# Fitting a nanobody to a helical face of GreAB

A helical surface that mixes leucines and valines with glutamates, glutamine, lysine and arginine poses a chemical problem: a binder must cover the greasy patches without burying their polar neighbours unpaired. Here that surface belonged to the transcription elongation factor GreAB from Bdellovibrionales, possibly one domain of it, and the binder was a 124-residue nanobody. Nothing was measured in a lab; every structure and outcome was a computed prediction.

Target: MIAFMKKEDLLKKLIQKVTENLESLTQSALDAKAAATDEEAKPENKYDTRALESSYLAEAQSVRVGELKRALHGLQNFQMKNFESIQKIEVGALIEVDVEDLGTRRWFFLPFAGGEKVENVFVVTPEAPLGKKLLGLSVGDVFDHNLQGQMRECEITKVL

Starting nanobody: QVQLQESGGGLVQTGGSLRLSCKASGRSLSDFAMAWSRQAPGKQREFVASIFNLLGNTYYSGSVKGRFTVSRDNAKETVYLQMNDLKPEDSAVYYCAAIDLPLDDNKPGLRFYWGRGTQVTVSS

A model of the two together, with the target as the first chain:
Amino acid sequence: MIAFMKKEDLLKKLIQKVTENLESLTQSALDAKAAATDEEAKPENKYDTRALESSYLAEAQSVRVGELKRALHGLQNFQMKNFESIQKIEVGALIEVDVEDLGTRRWFFLPFAGGEKVENVFVVTPEAPLGKKLLGLSVGDVFDHNLQGQMRECEITKVL
Amino acid sequence: QVQLQESGGGLVQTGGSLRLSCKASGRSLSDFAMAWSRQAPGKQREFVASIFNLLGNTYYSGSVKGRFTVSRDNAKETVYLQMNDLKPEDSAVYYCAAIDLPLDDNKPGLRFYWGRGTQVTVSS
């Protein structure tokens, strides 16, 4: 039972992971400048030093940058709260679940960074199908969810 | 907006060293990832080195790795490029870049600001 002390550590690790992802994407844009320039084949001397747009990113990467910026901002400003086991699941909860045939899973219920994983804890958002089922549940509640291609019975065992 | 001014370029012999500086004004350097690029006559601009603001990670092109060191001093609003063991192939105009990573801006993409460059010439 190490989840409570690690909530603050989990948040720090999420911040670092999102930051690393943003830096990696930024470095990829810097590395790809020559490749994008090859498509246009232009000397640099026409650029205004104050107005260069992010022309080095594909549209999908530009969307990903925006997602990472929002997630990092949200994580850095997130006010952590801790739960008693009798409380209902709300945003901020770290949840332990016994999943049929898969064993124990740990999910961090956060309004951003959905799908991220640190220390074998998955981030689940309220907008995701799983998150919609979790909201308002308590320790001892049981629900079904499709996990790894199969509908599985899930029991909430801890809320922290 | 940020303005960038490079300095420290000049003429140096093969095997020599130079230290380039890039001073930022208008906004805090701590808001930016910083990079150096260079362009030789008749060639495309190429990446040289970068240093990121949040974790302090540095990256180098293969052609300069082990010879060049990028660093930053946020209190002086300055980023540096220490260039050692210079070769004629390093002759170029060196440009400083700031990459705007505003955490409260949801606009997709990265915004780049470039300096005007400083000439480095490495003679035989």
């Amino acid at each position: 039972m190490i989840a409570f002390m690690k909530k603050e550590d989990l948040l720090k690790k999420l911040i670092q992971k999102v930051t690393e992802n943003l830096e990696s994407l930024t470095q990829s844009a810097l590395d790809a400048k020559a490749a994008a320039t090859d498509e246009e084949a232009k000397p640099e001397n026409k650029y205004d030093t104050r107005a260069l747009e992010s022309s080095y990113l594909a549209e999908a990467q530009s969307v990903r940058v925006g997602e990472l910026k929002r997630a990092l901002h949200g994580l850095q400003n997130f006010q952590m709260k801790n739960f008693e086991s009798i409380q209902k699941i709300e945003v901020g909860a770290l949840i332990e679940v016994d999943v049929e045939d898969l064993g124990t899973r740990r999910w961090f219920f956060l309004p951003f960074a959905g799908g991220e994983k640190v220390e074998n804890v998955f981030v689940v958002t309220p907008e995701a199908p799983l998150g919609k089922k979790l909201l308002g549940l308590s320790v001892g509640d049981v629900f079904d969810h499709n996990l790894q291609g199969q509908m599985r019975e899930c029991e909430i065992t801890k809320v922290l | 907006q940020v303005q960038l001014q490079e300095s420290g370029g000049g003429l140096v012999q093969t095997g020599g060293s130079l230290r380039l500086s890039c001073k930022a004004s208008g906004r805090s350097l701590s808001d930016f990832a910083m990079a150096w690029s260079r362009q030789a006559p008749g060639k495309q601009r190429e990446f040289v080195a970068s240093i990121f603001n949040l974790l302090g990670n540095t990256y180098y092109s293969g052609s300069v790795k082990g010879r060049f060191t990028v660093s930053r001093d946020n209190a002086k609003e300055t980023v540096y490029l220490q260039m050692n063991d210079l070769k004629p192939e390093d002759s170029a105009v060196y440009y400083c870049a700031a990459i705007d990573l505003p955490l409260d801006d949801n606009k997709p993409g990265l915004r780049f600001y470039w300096g005007r460059g400083t000439q480095v010439t490495v003679s035989s």

Numbering ran sequentially along each chain, not by an antibody scheme. Each round made substitutions in the baseline, the best nanobody so far.

## Round 1: D105->Y and G109->N

In the nanobody's CDR3, D105 grazed target K69, and the G109 backbone hydrogen-bonded to it. With D105->Y and G109->N, the predicted interaction was weakened. Y105 rested against target R70, but N109 only brushed target S54 and S62. Losing the backbone bond, along with nanobody contacts at L103 and W114, probably outweighed the gain.

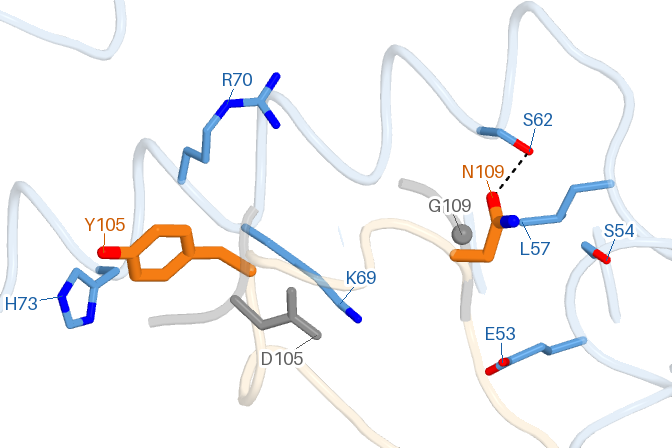
G109->N and D105->Y near target S62, K69 and R70, with old side chains gray, new ones orange and target residues blue. Here and below, any dashes link polar atoms that lie close in one sampled model; some don't hold up in repeat predictions, and the text doesn't count them.

## Round 2: L54->N and G109->P

L54, in CDR2, lay against target T19, while G109 supplied the bond to target K69. The binder with L54->N and G109->P was predicted to underperform the baseline badly, and no reliable pose emerged. Both replacements of G109 had now accompanied losses, hinting that the loop needed glycine's flexibility, though neither was tested alone.

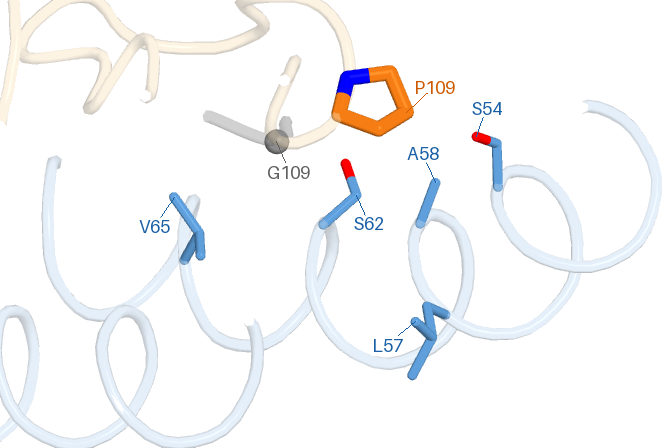
G109->P near target S54, L57, S62 and V65.

## Round 3: F52->Y

The ring of CDR2's F52 lay across target E23, T26 and Q27. Predicted binding strength for the F52->Y variant seemed far lower than for the baseline, with no dependable placement. Tyrosine adds only a hydroxyl, so this spot may have lacked room or a partner for a polar group.

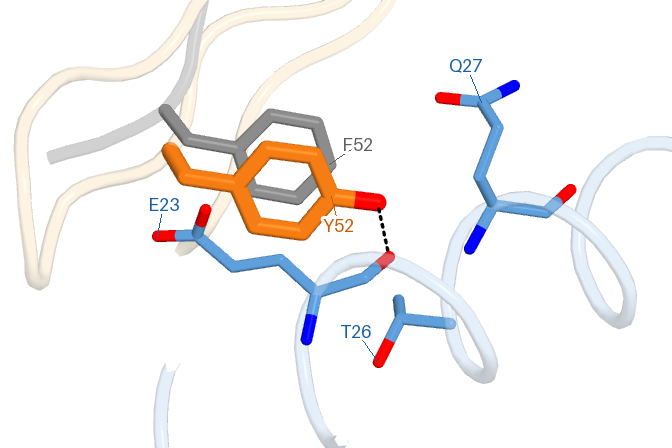
F52->Y beside target E23, T26 and Q27.

## Round 4: S50->E

S50, in CDR2, hydrogen-bonded to target Q27. The computed best guess was that S50->E weakened binding severely. The pose became uncertain, plausibly because a long, charged side chain could not fit where serine had.

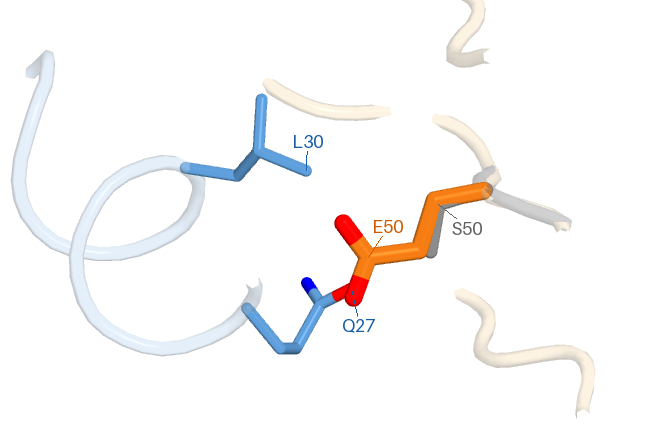
S50->E near target Q27 and L30, with the variant laid onto the earlier design's pose.

## Round 5: F52->R and N106->F

F52 covered target E23, T26 and Q27, whereas N106 in CDR3 scarcely reached target R70. The modeled complex suggested that F52->R with N106->F greatly loosened binding, and its geometry was unreliable. Given round 3, losing the nonpolar ring was the likelier cause, despite the chance of pairing arginine with target E23.

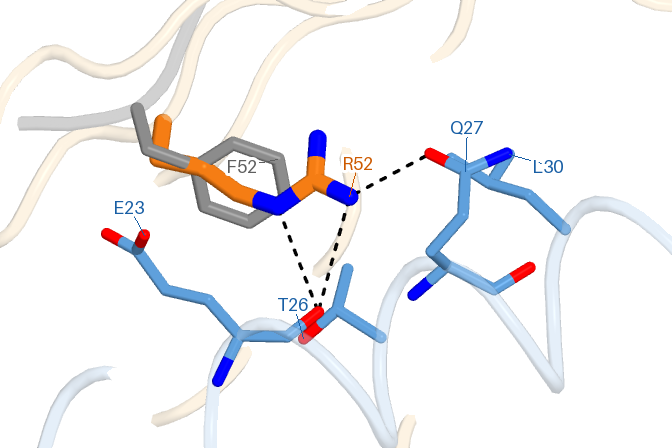
F52->R near target E23, T26, Q27 and L30.

## Round 6: L54->F

L54 leaned on target T19. Under L54->F, predicted binding was essentially unaffected. F54 kept that contact; elsewhere, nanobody F112 gained target A29, while L55 and W114 each lost a partner. The position apparently accepted a larger hydrophobe without profiting from it, and the baseline retained leucine.

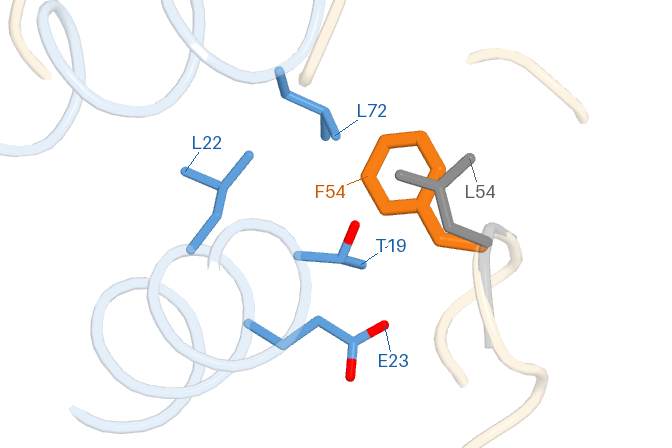
L54->F near target T19, L22 and E23.

## Round 7: Y59->G and F112->I

Y59 in CDR2 rested on target Q27. F112 in CDR3 contacted target L30 and Y56 and shared a backbone hydrogen bond with target L52. In the variant with Y59->G and F112->I, the predicted interaction was greatly weakened, leaving no trustworthy pose. Removing two aromatic rings probably stripped away packing surface, though their shares could not be separated.

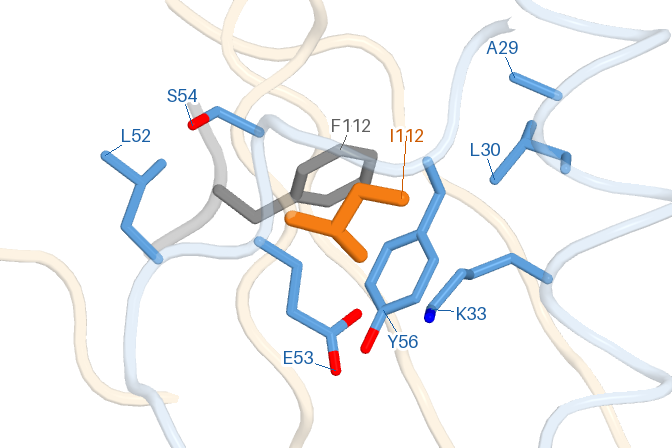
F112->I near target A29, L30, L52 and Y56.

## Round 8: L110->Y

CDR3's L110 nestled against target T26, L57 and V65, its backbone bonded to that of target S54. The binder with L110->Y was expected to underperform the baseline. It could not be placed confidently, but a rigid ring with a polar tip may have suited this largely nonpolar patch less than leucine did.

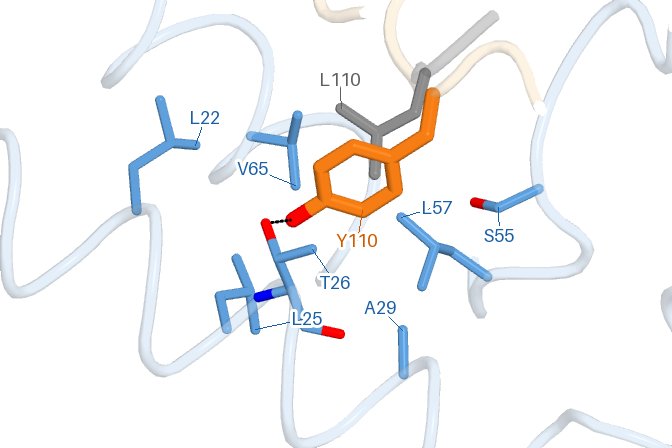
L110->Y near target T26, L57 and V65.

## Round 9: N57->S, D104->K and R111->Q

N57 in CDR2 hydrogen-bonded to target E23. In CDR3, D104 skimmed target H73, and R111 skimmed target L52, E53 and S54. With N57->S, D104->K and R111->Q, predicted binding strength seemed higher, and all three entered the baseline. S57 kept the hydrogen bond, K104 had no stable partner, and Q111 remained peripheral. Nanobody L54 gained contact with target E23, but these small changes did not clearly explain the improvement.

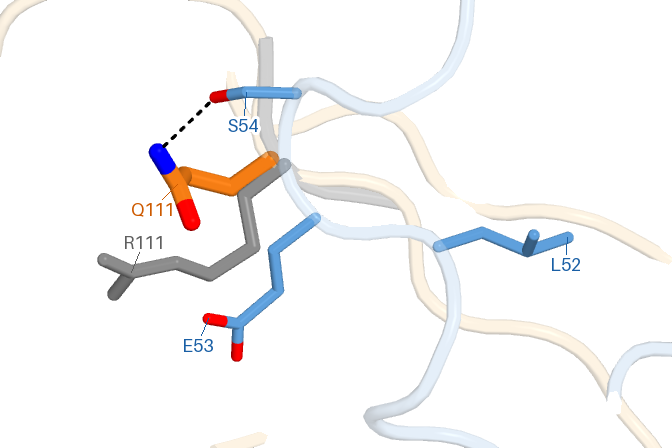
R111->Q beside target L52, E53 and S54.

## Round 10: P102->D and N106->D

Within CDR3, P102 lightly touched target K69, and N106 now lay against target R70. The computed expectation was that P102->D with N106->D strengthened binding, so both were carried forward. The pose shifted: the D102 backbone bonded to target K69, replacing bonds from nanobody K107 and G109, while D106 had no lasting contact. Negative charge near the target's lysine and arginine may have helped, although neither substitution was isolated.

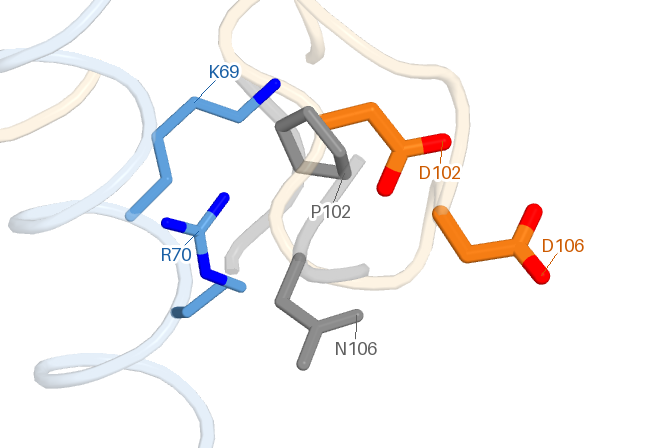
P102->D and N106->D near target K69 and R70.

## Round 11: L101->W

L101, in CDR3, contacted target T26. The modeled complex suggested that L101->W tightened binding, and it joined the baseline. W101 spread over target T19, L22 and E23 and hydrogen-bonded to T26. Nanobody Y59 gained a hydrogen bond to target E23, and D106 a salt bridge with target R70, while L54 and L55 gave up some packing. Tryptophan probably suited this mixed surface because it combines a broad hydrophobic face with a hydrogen-bond donor.

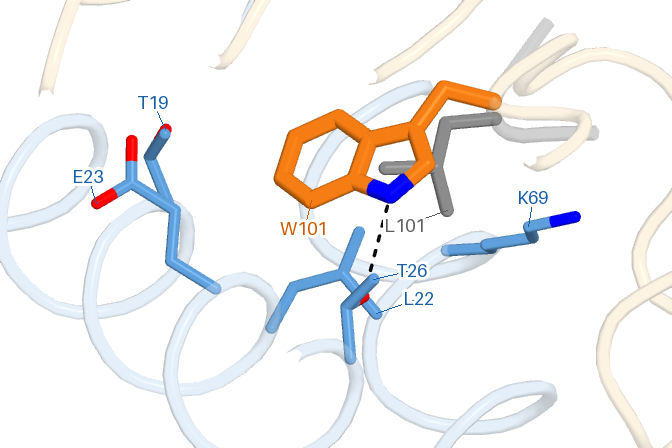
L101->W beside target T19, L22, E23 and T26.

## Round 12: I99->F, L110->H and F112->D

In CDR3, I99 touched target T26 and L30, L110 touched target T26 and V65, and F112 touched target A29 and L30. Under I99->F, L110->H and F112->D, predicted binding was much worse, with no credible pose. Adding bulk, polarity and charge together probably disrupted this hydrophobic cluster.

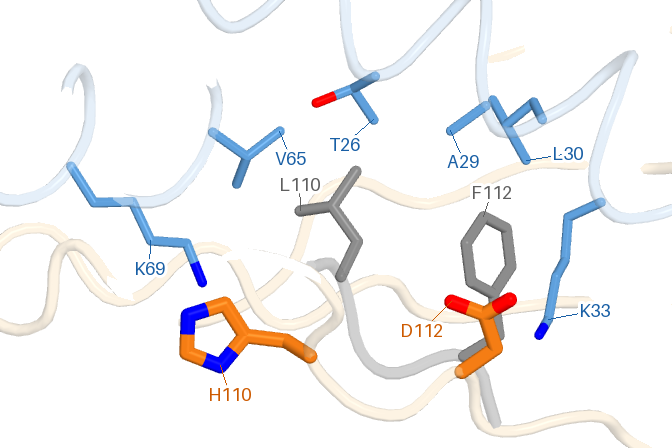
L110->H and F112->D near target T26, A29, L30 and V65, with the variant laid onto the earlier design's pose.

## Round 13: D100->E and D102->E

By now the CDR3 backbone bonded to target K69 through D100, with D102 only grazing it. In the variant with D100->E and D102->E, the predicted interaction was sharply weakened. Neither glutamate held a contact. The pose moved, and despite new contacts at L55 and W101, nanobody A35 and F47 lost target L30. Since charge was unchanged, aspartate's shorter reach may have mattered for the loop's shape.

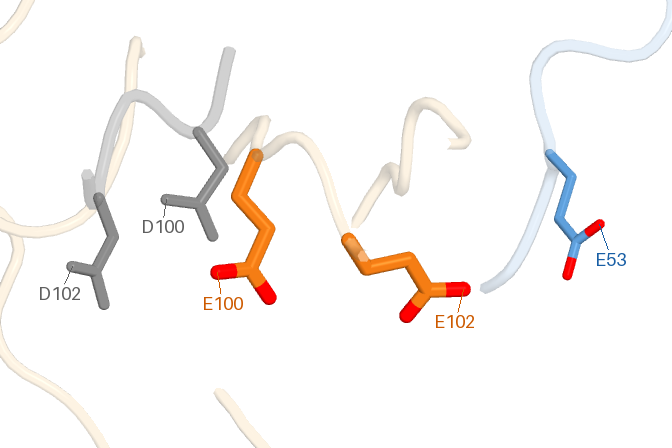
D100->E and D102->E, shown with target E53.

## Round 14: S50->K, I99->K and F112->L

S50 bonded to target Q27, while I99 and F112 flanked target L30. The binder with S50->K, I99->K and F112->L was predicted to fall far below the baseline and had no convincing pose. Burying two lysines was probably costly. Position 50 had now fared poorly with either charge, consistent with a need for something small and neutral.

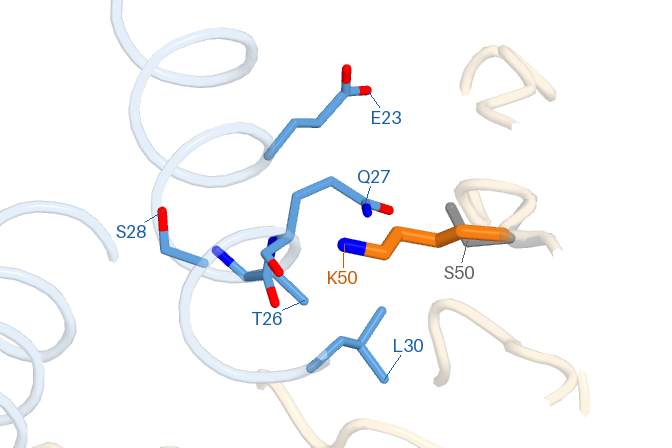
S50->K near target E23, Q27 and L30, with the variant laid onto the earlier design's pose.

## Round 15: A35->M and F52->H

A35, in CDR1, sat against target L30, and F52 against target E23 and T26. With A35->M and F52->H, predicted binding strength seemed far lower. H52 kept those contacts and hydrogen-bonded to target Q27, but the pose shifted, M35 hardly reached target L30, and framework F47 lost target Q27 and L30. Methionine may have crowded the interface, or histidine, like the earlier replacements of F52, may have been too polar.

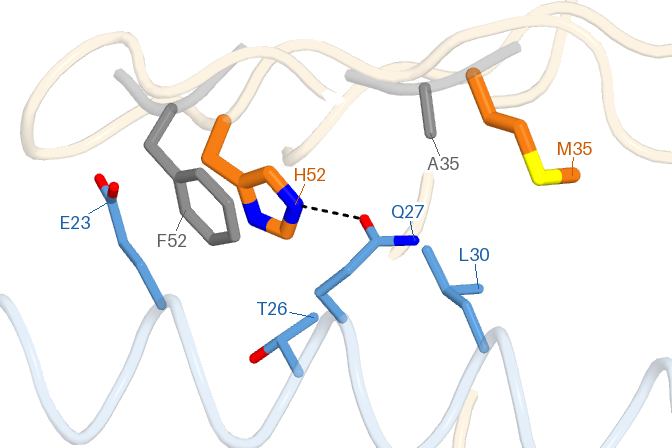
F52->H and A35->M near target E23, T26, Q27 and L30.

## The resulting nanobody

The best design came from round 11 and carried N57->S, L101->W, P102->D, D104->K, N106->D and R111->Q. Its predicted binding was far better than the starting nanobody's, although confidence in the modeled interface was only moderate.

Final nanobody: QVQLQESGGGLVQTGGSLRLSCKASGRSLSDFAMAWSRQAPGKQREFVASIFNLLGSTYYSGSVKGRFTVSRDNAKETVYLQMNDLKPEDSAVYYCAAIDWDLKDDKPGLQFYWGRGTQVTVSS

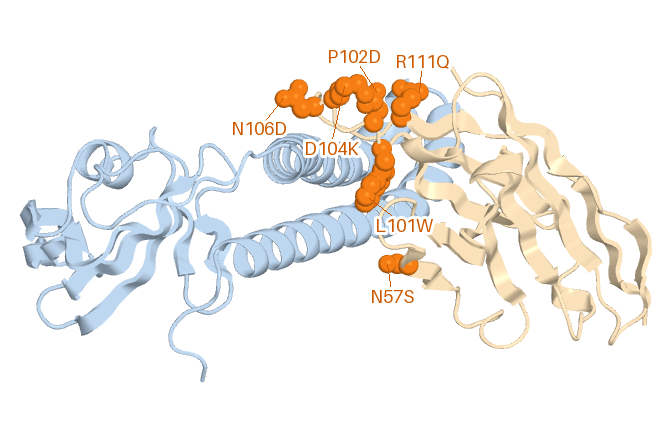
The whole final complex, with the target pale blue, the binder pale orange and side chains that differ from the start as orange spheres.

## What this target wants from a binder

The predictions favored nonpolar cover along the target helix from T19 to L30. Nanobody A35, F47, I99 and F112 surrounded target L30, L110 spanned target T26 and V65, and F52 lay over target E23 and T26. Tryptophan at 101 gave the only gain traceable to a single substitution, while position 54 accepted leucine or phenylalanine.

For the target's polar groups, the predictions favored neutral hydrogen-bonding side chains: S50 for target Q27, and S57 and Y59 for target E23. On the other helix, they favored an aspartate-rich CDR3, with the D100 backbone bonded to target K69 and D106 paired with target R70.

They argued against polar replacements for F52, long charged residues at 50 and tyrosine at 110. More tentatively, because these substitutions came in groups, they disfavored charge at 99 or 112, bulk at 35, glutamates at 100 and 102, and giving up Y59, G109 or F112.